Side-chain changes in a minibinder against a Halobellus transcriptional regulator

A tyrosine flanked by two arginines marked the binding site on the target, a winged helix-turn-helix transcriptional regulator from Halobellus. The starting design, a 68-residue minibinder, met this site mainly through its second and third helices. All structures and outcomes described here were computed, and no binding was measured.

Target sequence: MNILLGNRTHVIERIENEVEMLERHLRVLRLVIRNEPIGIVQLADELSIPDHKVRYSLRVLEEEGLIEPTDRGATTTDDLRTYLNGANDRIDGLRERVGALAIGGGSGDRDNAATADTRASEP

Starting design: DEFEEALEEAREALREAIEEGGGVSWEVFDGVDDAAERLARREDRSIDEVLDEYDEEKEELYAEYRRR

Here is the predicted structure of the unmutated complex.
Amino acid sequence: MNILLGNRTHVIERIENEVEMLERHLRVLRLVIRNEPIGIVQLADELSIPDHKVRYSLRVLEEEGLIEPTDRGATTTDDLRTYLNGANDRIDGLRERVGALAIGGGSGDRDNAATADTRASEP
Amino acid sequence: DEFEEALEEAREALREAIEEGGGVSWEVFDGVDDAAERLARREDRSIDEVLDEYDEEKEELYAEYRRR
Repeated sequence: MNILLGNRTHVIERIENEVEMLERHLRVLRLVIRNEPIGIVQLADELSIPDHKVRYSLRVLEEEGLIEPTDRGATTTDDLRTYLNGANDRIDGLRERVGALAIGGGSGDRDNAATADTRASEP
Repeated sequence: DEFEEALEEAREALREAIEEGGGVSWEVFDGVDDAAERLARREDRSIDEVLDEYDEEKEELYAEYRRR
């Protein structure tokens, strides 16, 4: 960390933020696929997240060409199927790569947990 | 500043839509998102952190939108 540069988001935290945003974008996309046309208020209620985060996700999805706005809400585009075919393979690959990064015991602890005391990470 | 100006424009558009009984195009809020993205990049912060730091006036804008 360099004090002259001020506070910065650390690399793991940046990745966590990006994954969190991706998760939200995909949750929004799935709801649009299932319920199109669907608007911001209904999406936010279904997902239990703030309206402004739903709107930002819709903007990202629109910029990628996956949805488009209409008078009745968001709808999917013709490019969606092609995108989804490639995306699943990419996400599977990311899952495998991230799983290989465990710093401690990634599959859980070996303690004597007769009482649900399972630690999420190990040194 | 630019973020406050974008909020004021969105507020006025919301008021007009409510008075006319029509829906508000979500595109009126694009300026708010643009300003937030620039601020996040400038400060090396996530967009969600910037969006979550609304003051009382900004929070009222979204609450008014929901009450429609």

Each step made two changes to the working design, the best binder found up to that point. All changes refer to binder residues.

In step 1, following E37L and R66H, predicted affinity decreased relative to the starting design, which was retained. On binder helix 2, E37 had hydrogen-bonded to target Y56, while R66 on helix 3 had formed a salt bridge with target D51. Leucine cannot make that hydrogen bond, and histidine is shorter than arginine and mostly uncharged. The variant could not be placed reliably, leaving its contacts unknown.

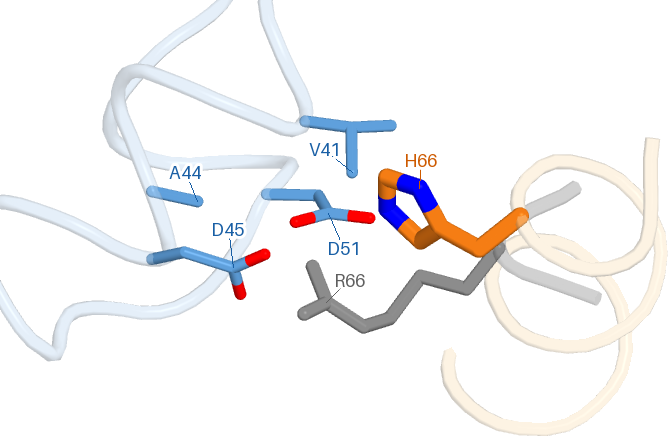
R66H near target V41, D45 and D51, with the variant laid onto the earlier pose (old side chain gray, new orange, target residues blue). These views use one predicted model apiece and draw its polar contacts as dashes; some don't hold up in repeat predictions, and the text doesn't count them.

Step 2 combined E37N with I47W, a probable impairment of binding, and neither was kept. Binder E37 and I47, the latter on helix 3, had both rested against target Y56. Asparagine may have been too short to reach the tyrosine, or tryptophan too bulky beside it, but no dependable model of the complex emerged.

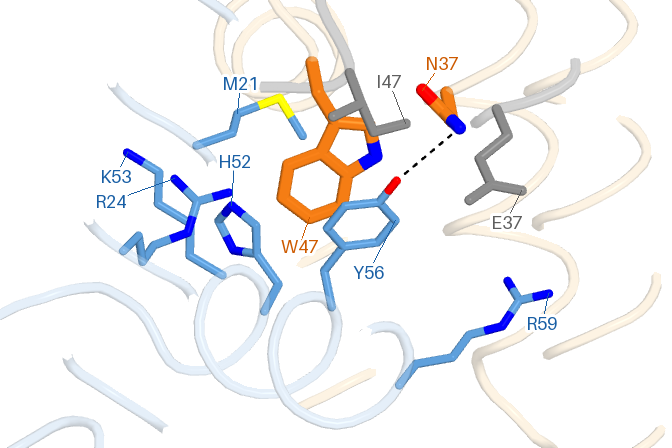
I47W and E37N with target M21, H52, K53, Y56 and R59.

When W26V and Y62R were introduced in step 3, modelled binding was weakened and the pair was dropped. On binder helix 2, W26 had covered a hydrophobic patch of target I40, L58, P69 and A74. On helix 3, Y62 had lain against target H52 and R55, hydrogen-bonding to the latter. The variant's position was uncertain. Valine offers little surface, and a new arginine could have been repelled by target R55.

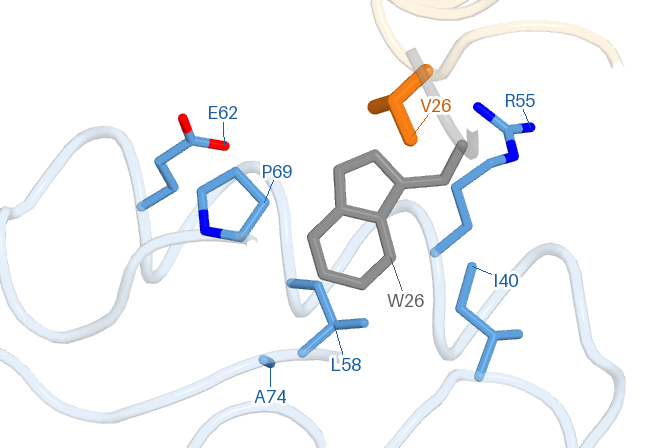
W26V with target I40, R55, L58, P69 and A74.

In step 4, E37K with Y65W weakened predicted binding and was discarded. Binder Y65, on helix 3, had only grazed target I40. The lysine replaced the hydrogen-bond acceptor for target Y56 with a positive charge near target R59, a plausible liability, although again no trustworthy pose was obtained.

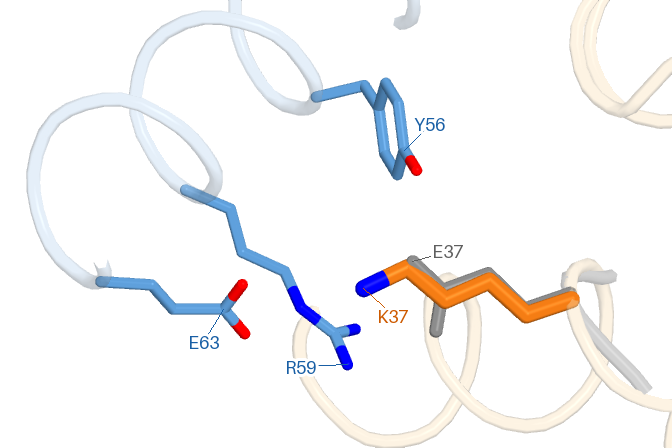
E37K beside target Y56, R59 and E63, with the variant laid onto the earlier pose.

The binder bearing E49M and L51I, in step 5, was predicted to engage the target about as tightly as the working design, which stayed in place. Both positions lay on helix 3. Binder E49 had lacked a stable partner, and methionine merely brushed target N17. Isoleucine took over leucine's contact with target H52, consistent with an even exchange of similar side chains.

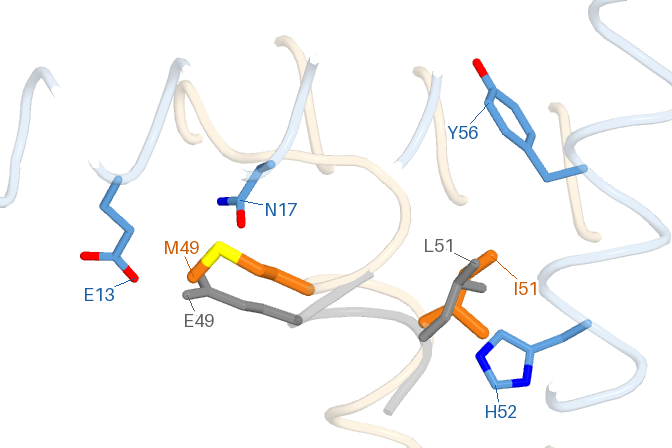
L51I and E49M with target E13, N17, H52 and Y56.

In step 6, following W26L and K58M, predicted affinity increased greatly, and the variant became the working design. Binder L26 covered less of the hydrophobic patch than tryptophan had, but touched target I40 and R55 and made a backbone hydrogen bond to R55. On helix 3, K58 had made no lasting contact, whereas M58 settled against target H52. Binder D30 also gained a salt bridge with target R55, while D52 lost its hydrogen bond to target H52. Replacing a positive charge with a nonpolar chain may have suited this basic surface, though neither change was tested alone.

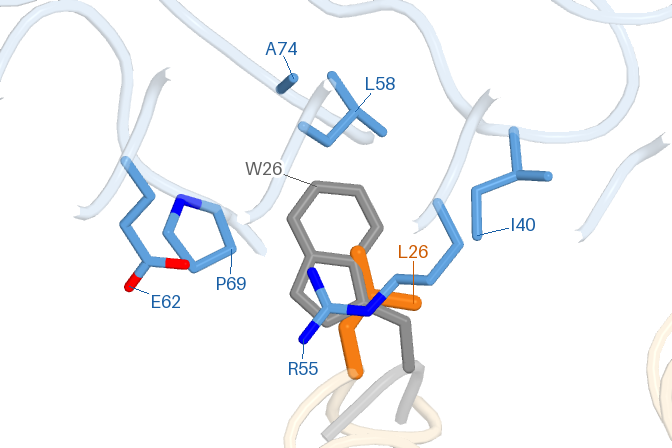
W26L with target I40, R55, L58, P69 and A74.

Step 7 paired E37P with L51Y, a probable severe impairment, and was rejected. Binder P37 lost the glutamate's contacts with target Y56 and a salt bridge it had acquired with target R59. Binder Y51 still touched target H52, but the binder as a whole sat differently. Proline, which lacks a backbone amide hydrogen, may also have distorted helix 2.

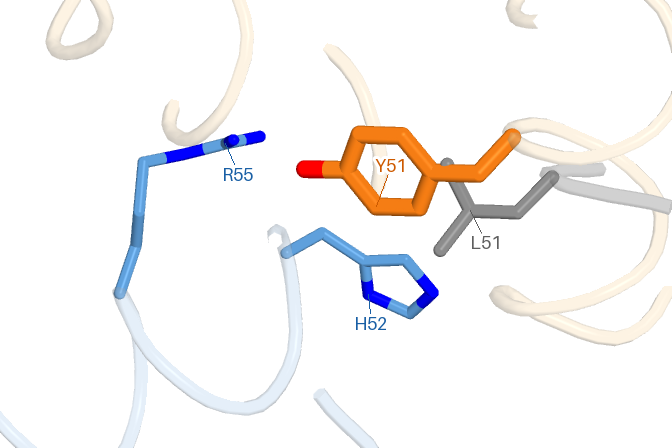
L51Y near target H52 and R55, with the old binder laid onto the new pose.

When D30K and L51M were introduced in step 8, computed binding was greatly weakened, so both were set aside. On helix 2, binder D30 had formed salt bridges with target R55 and R59. Lysine instead brought a positive charge against R59, and binder E37 lost its own bridge to that arginine. Binder M51 reached both H52 and Y56 of the target, so charge reversal seemed the likelier cause.

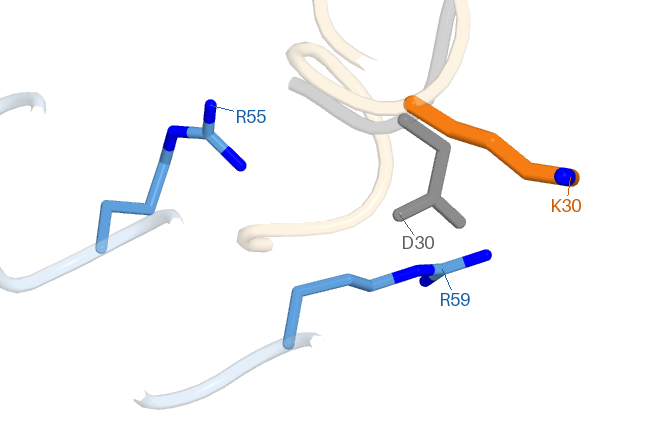
D30K with target R55 and R59.

In step 9, L26I with M58S sharply weakened predicted binding and was not adopted. Binder I26 held none of leucine's contacts with target I40 and R55, and the small, polar S58 no longer reached target H52. Salt bridges from binder D30 to target R55 and from binder E37 to target R59 also disappeared, suggesting that the damage spread beyond the two positions.

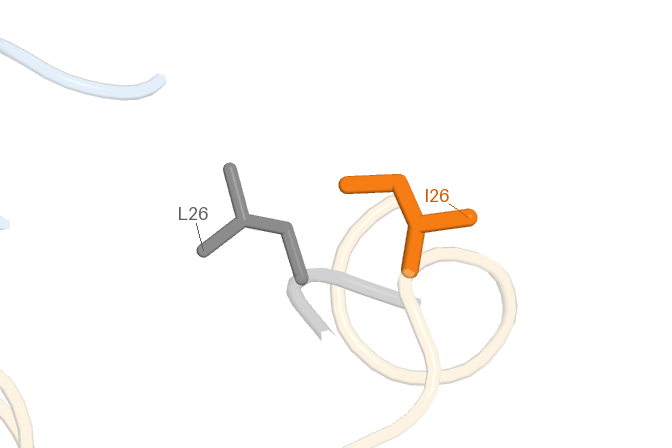
L26I, with the old binder laid onto the new pose and no target residue near enough to draw.

The binder bearing S46N and E49D, in step 10, was expected to engage the target far less tightly than the working design, which was kept. In the loop before helix 3, binder N46 touched target N17 just as serine had. The shorter D49 withdrew a negative charge from the vicinity of target E13. These contacts did not explain the loss.

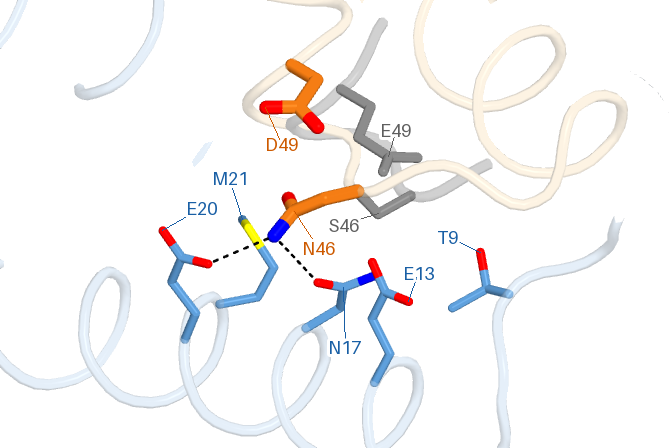
S46N and E49D with target T9, E13, N17 and E20.

In step 11, following F29Y and M58S, predicted affinity fell steeply and the variant was abandoned. On helix 2, binder Y29 leaned on target R55 as phenylalanine had, but S58 again failed to reach target H52. The same D30 and E37 salt bridges were lost as in step 9, despite a new one from binder D33 to target R59. The recurrence pointed toward the loss of methionine, without isolating it.

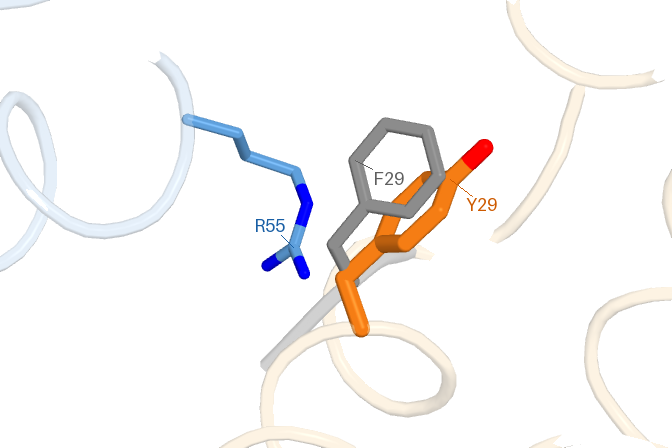
F29Y beside target R55.

Step 12 brought together D33R and E49Q, a probable major impairment, and neither was retained. On helix 2, binder D33 had lain against target Y56 and R59 and formed a salt bridge with target R55. Arginine there would face two like charges, which seemed more harmful than neutralizing binder E49 near target E13. The variant's pose was too uncertain to confirm this.

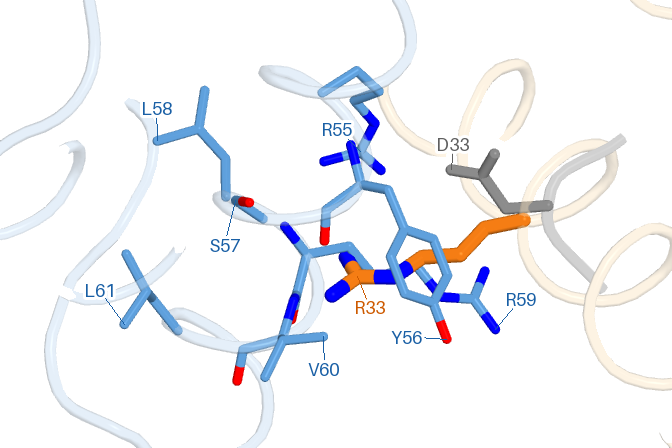
D33R near target R55, Y56 and R59, with the variant laid onto the earlier pose.

When E37W and D48E were introduced in step 13, predicted binding was weakened and the working design stood. Binder W37 still lay against target Y56, but without the hydrogen bond or the salt bridge to target R59. On helix 3, E48 preserved aspartate's contacts with target M21 and R24, touched target N17 and added a bridge to target K53, but also approached the like-charged target E20. Either the lost bonds or that repulsion could have outweighed the gains.

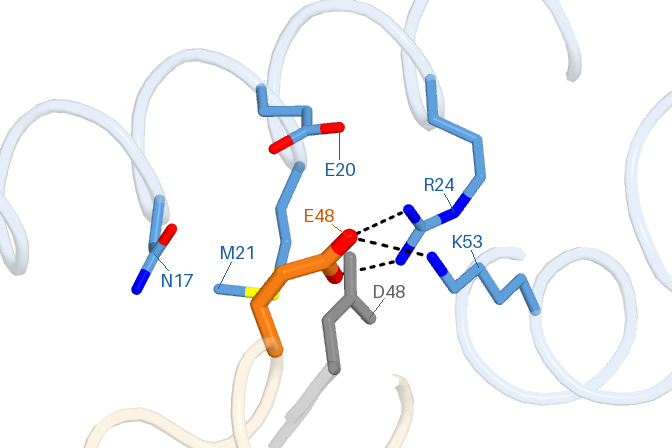
D48E with target N17, E20, M21, R24 and K53.

In step 14, D44T with M58F greatly weakened modelled binding and was rejected. In the loop, binder T44 exchanged a salt bridge with target R14 for contacts with target L5 and R14 and a backbone hydrogen bond to target T9. Binder F58 made no stable contact, perhaps because a rigid ring could not approach target H52 as methionine did. Binder R66 also lost its bridges to target D45 and D51, and binder E37 its bridge to target R59.

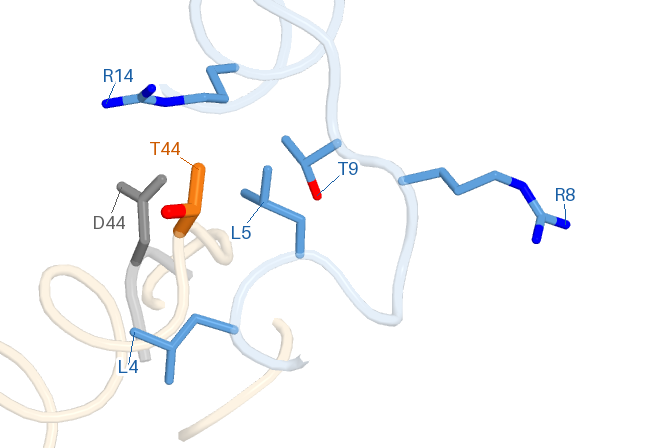
D44T with target L5, R8, T9 and R14.

The binder bearing L39M and I47V, in step 15, was predicted to engage the target more tightly and became the working design. Position 39, on helix 2, had no stable target contact before or after. Binder V47 stayed against target Y56 but gave up target M21. Nearby, binder E49 gained hydrogen bonds to target T9 and N17, and D48 came against target K53, although S46 left target N17. The smaller valine may have let helix 3 settle differently, but an indirect effect of M39 remained possible.

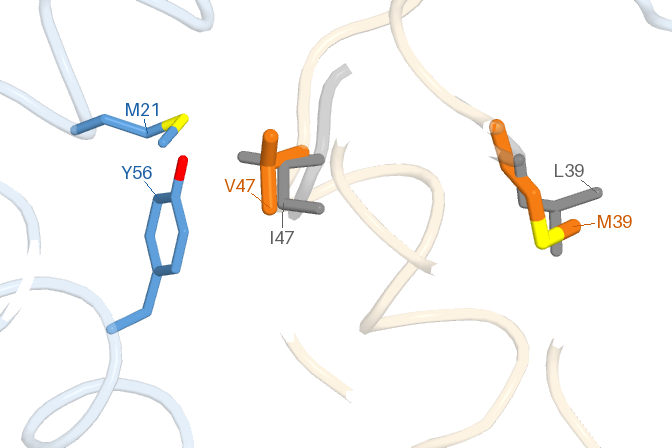
I47V and L39M with target M21 and Y56.

In step 16, following L26W and D44G, predicted affinity increased, and both changes were carried forward. The restored W26 spread beyond target I40 and R55 to G39, L58, P69, G73 and A74. Binder G44 surrendered salt bridges with target R8 and R14 but formed a backbone-to-backbone hydrogen bond with target T9. Binder F29 and Y62 also came against target R55 and I40, respectively. Fuller coverage of the patch was a plausible cause, and suggested that the gain in step 6 had owed more to K58M.

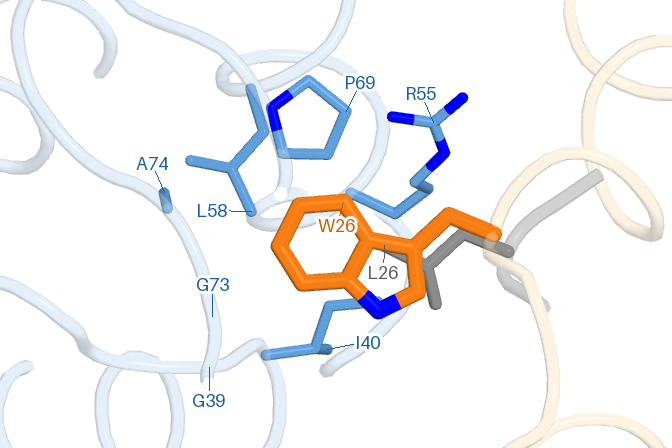
L26W with target G39, I40, R55, L58, P69, G73 and A74.

Step 17 combined G44E with L51M, probably a wash for binding, and the working design was unchanged. Binder E44 kept the backbone bond to target T9 and formed salt bridges with target R8 and R14. Binder M51 touched target Y56 as well as H52. However, binder D48 lost its bridge to target K53 and S46 lost target N17, so gains and losses may have cancelled.

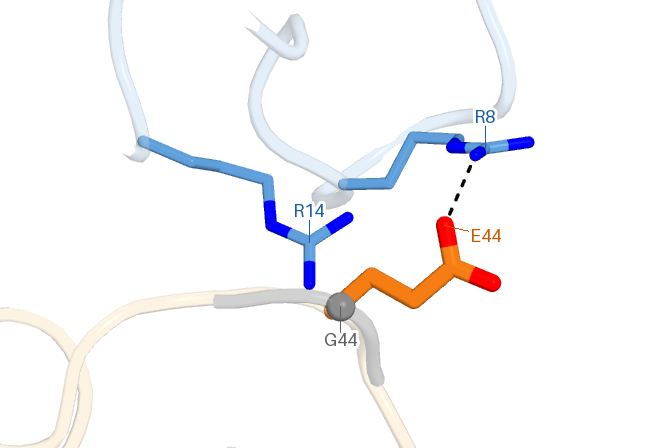
G44E with target R8 and R14.

When R41E and L51M were introduced in step 18, predicted binding was left essentially unchanged, and neither was adopted. Position 41, on helix 2, made no lasting target contact with either charge. Binder M51 again added target Y56 while the same D48 and S46 contacts vanished, suggesting that this trade came from the methionine.

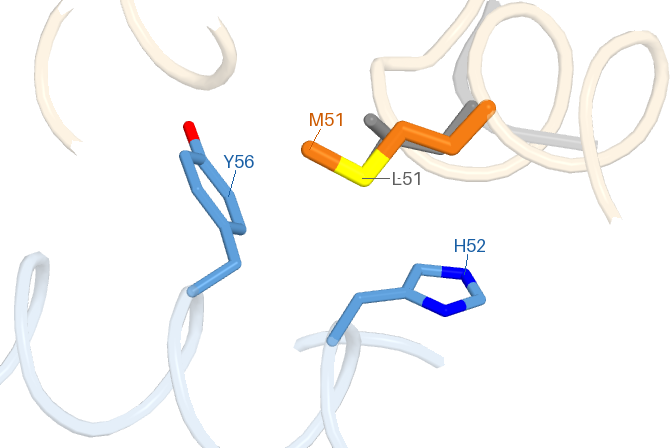
L51M with target H52 and Y56.

The best design overall came from step 16. It carried L39M, D44G, I47V and K58M, with W26 restored, and was predicted to bind far better than the starting design, through a confidently modelled interface.

Final design: DEFEEALEEAREALREAIEEGGGVSWEVFDGVDDAAERMARREGRSVDEVLDEYDEEMEELYAEYRRR

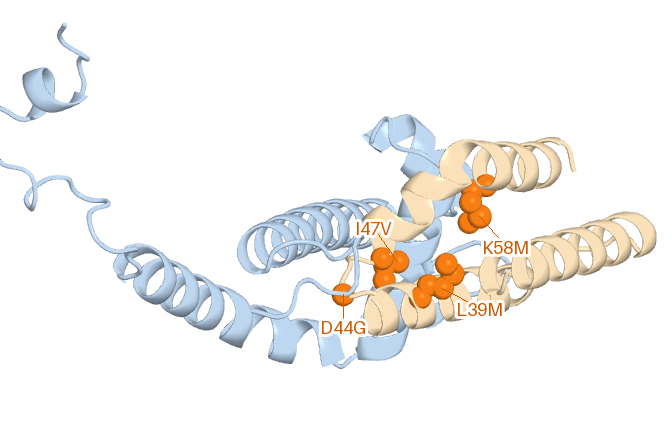
The final complex, with the target pale blue, the binder pale orange and side chains differing from the start as orange spheres.

The predictions favored an acidic face on binder helix 2, with D30, D33, D34 and E37 gathered around target R55, Y56 and R59. Glutamate at 37 could both hydrogen-bond to the tyrosine and pair with R59, and every variant that replaced it fared worse. Tryptophan at binder position 26 gave the fullest coverage of the patch around target I40, L58, P69 and A74, with leucine also workable. On helix 3, the preferred binder had valine at 47 against target Y56, and flexible methionine at 58 beside target H52, together with Y62 and an aliphatic residue at 51. Binder D48 and D52 paired with target K53, and binder R66 with target D45 and D51. Position 44 accepted glycine or glutamate, each bonding through its backbone to target T9.

The predictions disfavored positive charges at binder positions 30, 33 and 37, beta-branched residues at 26, and serine or phenylalanine at 58. Because every change was tested in a pair, these preferences remained inferences, best supported where several variants agreed.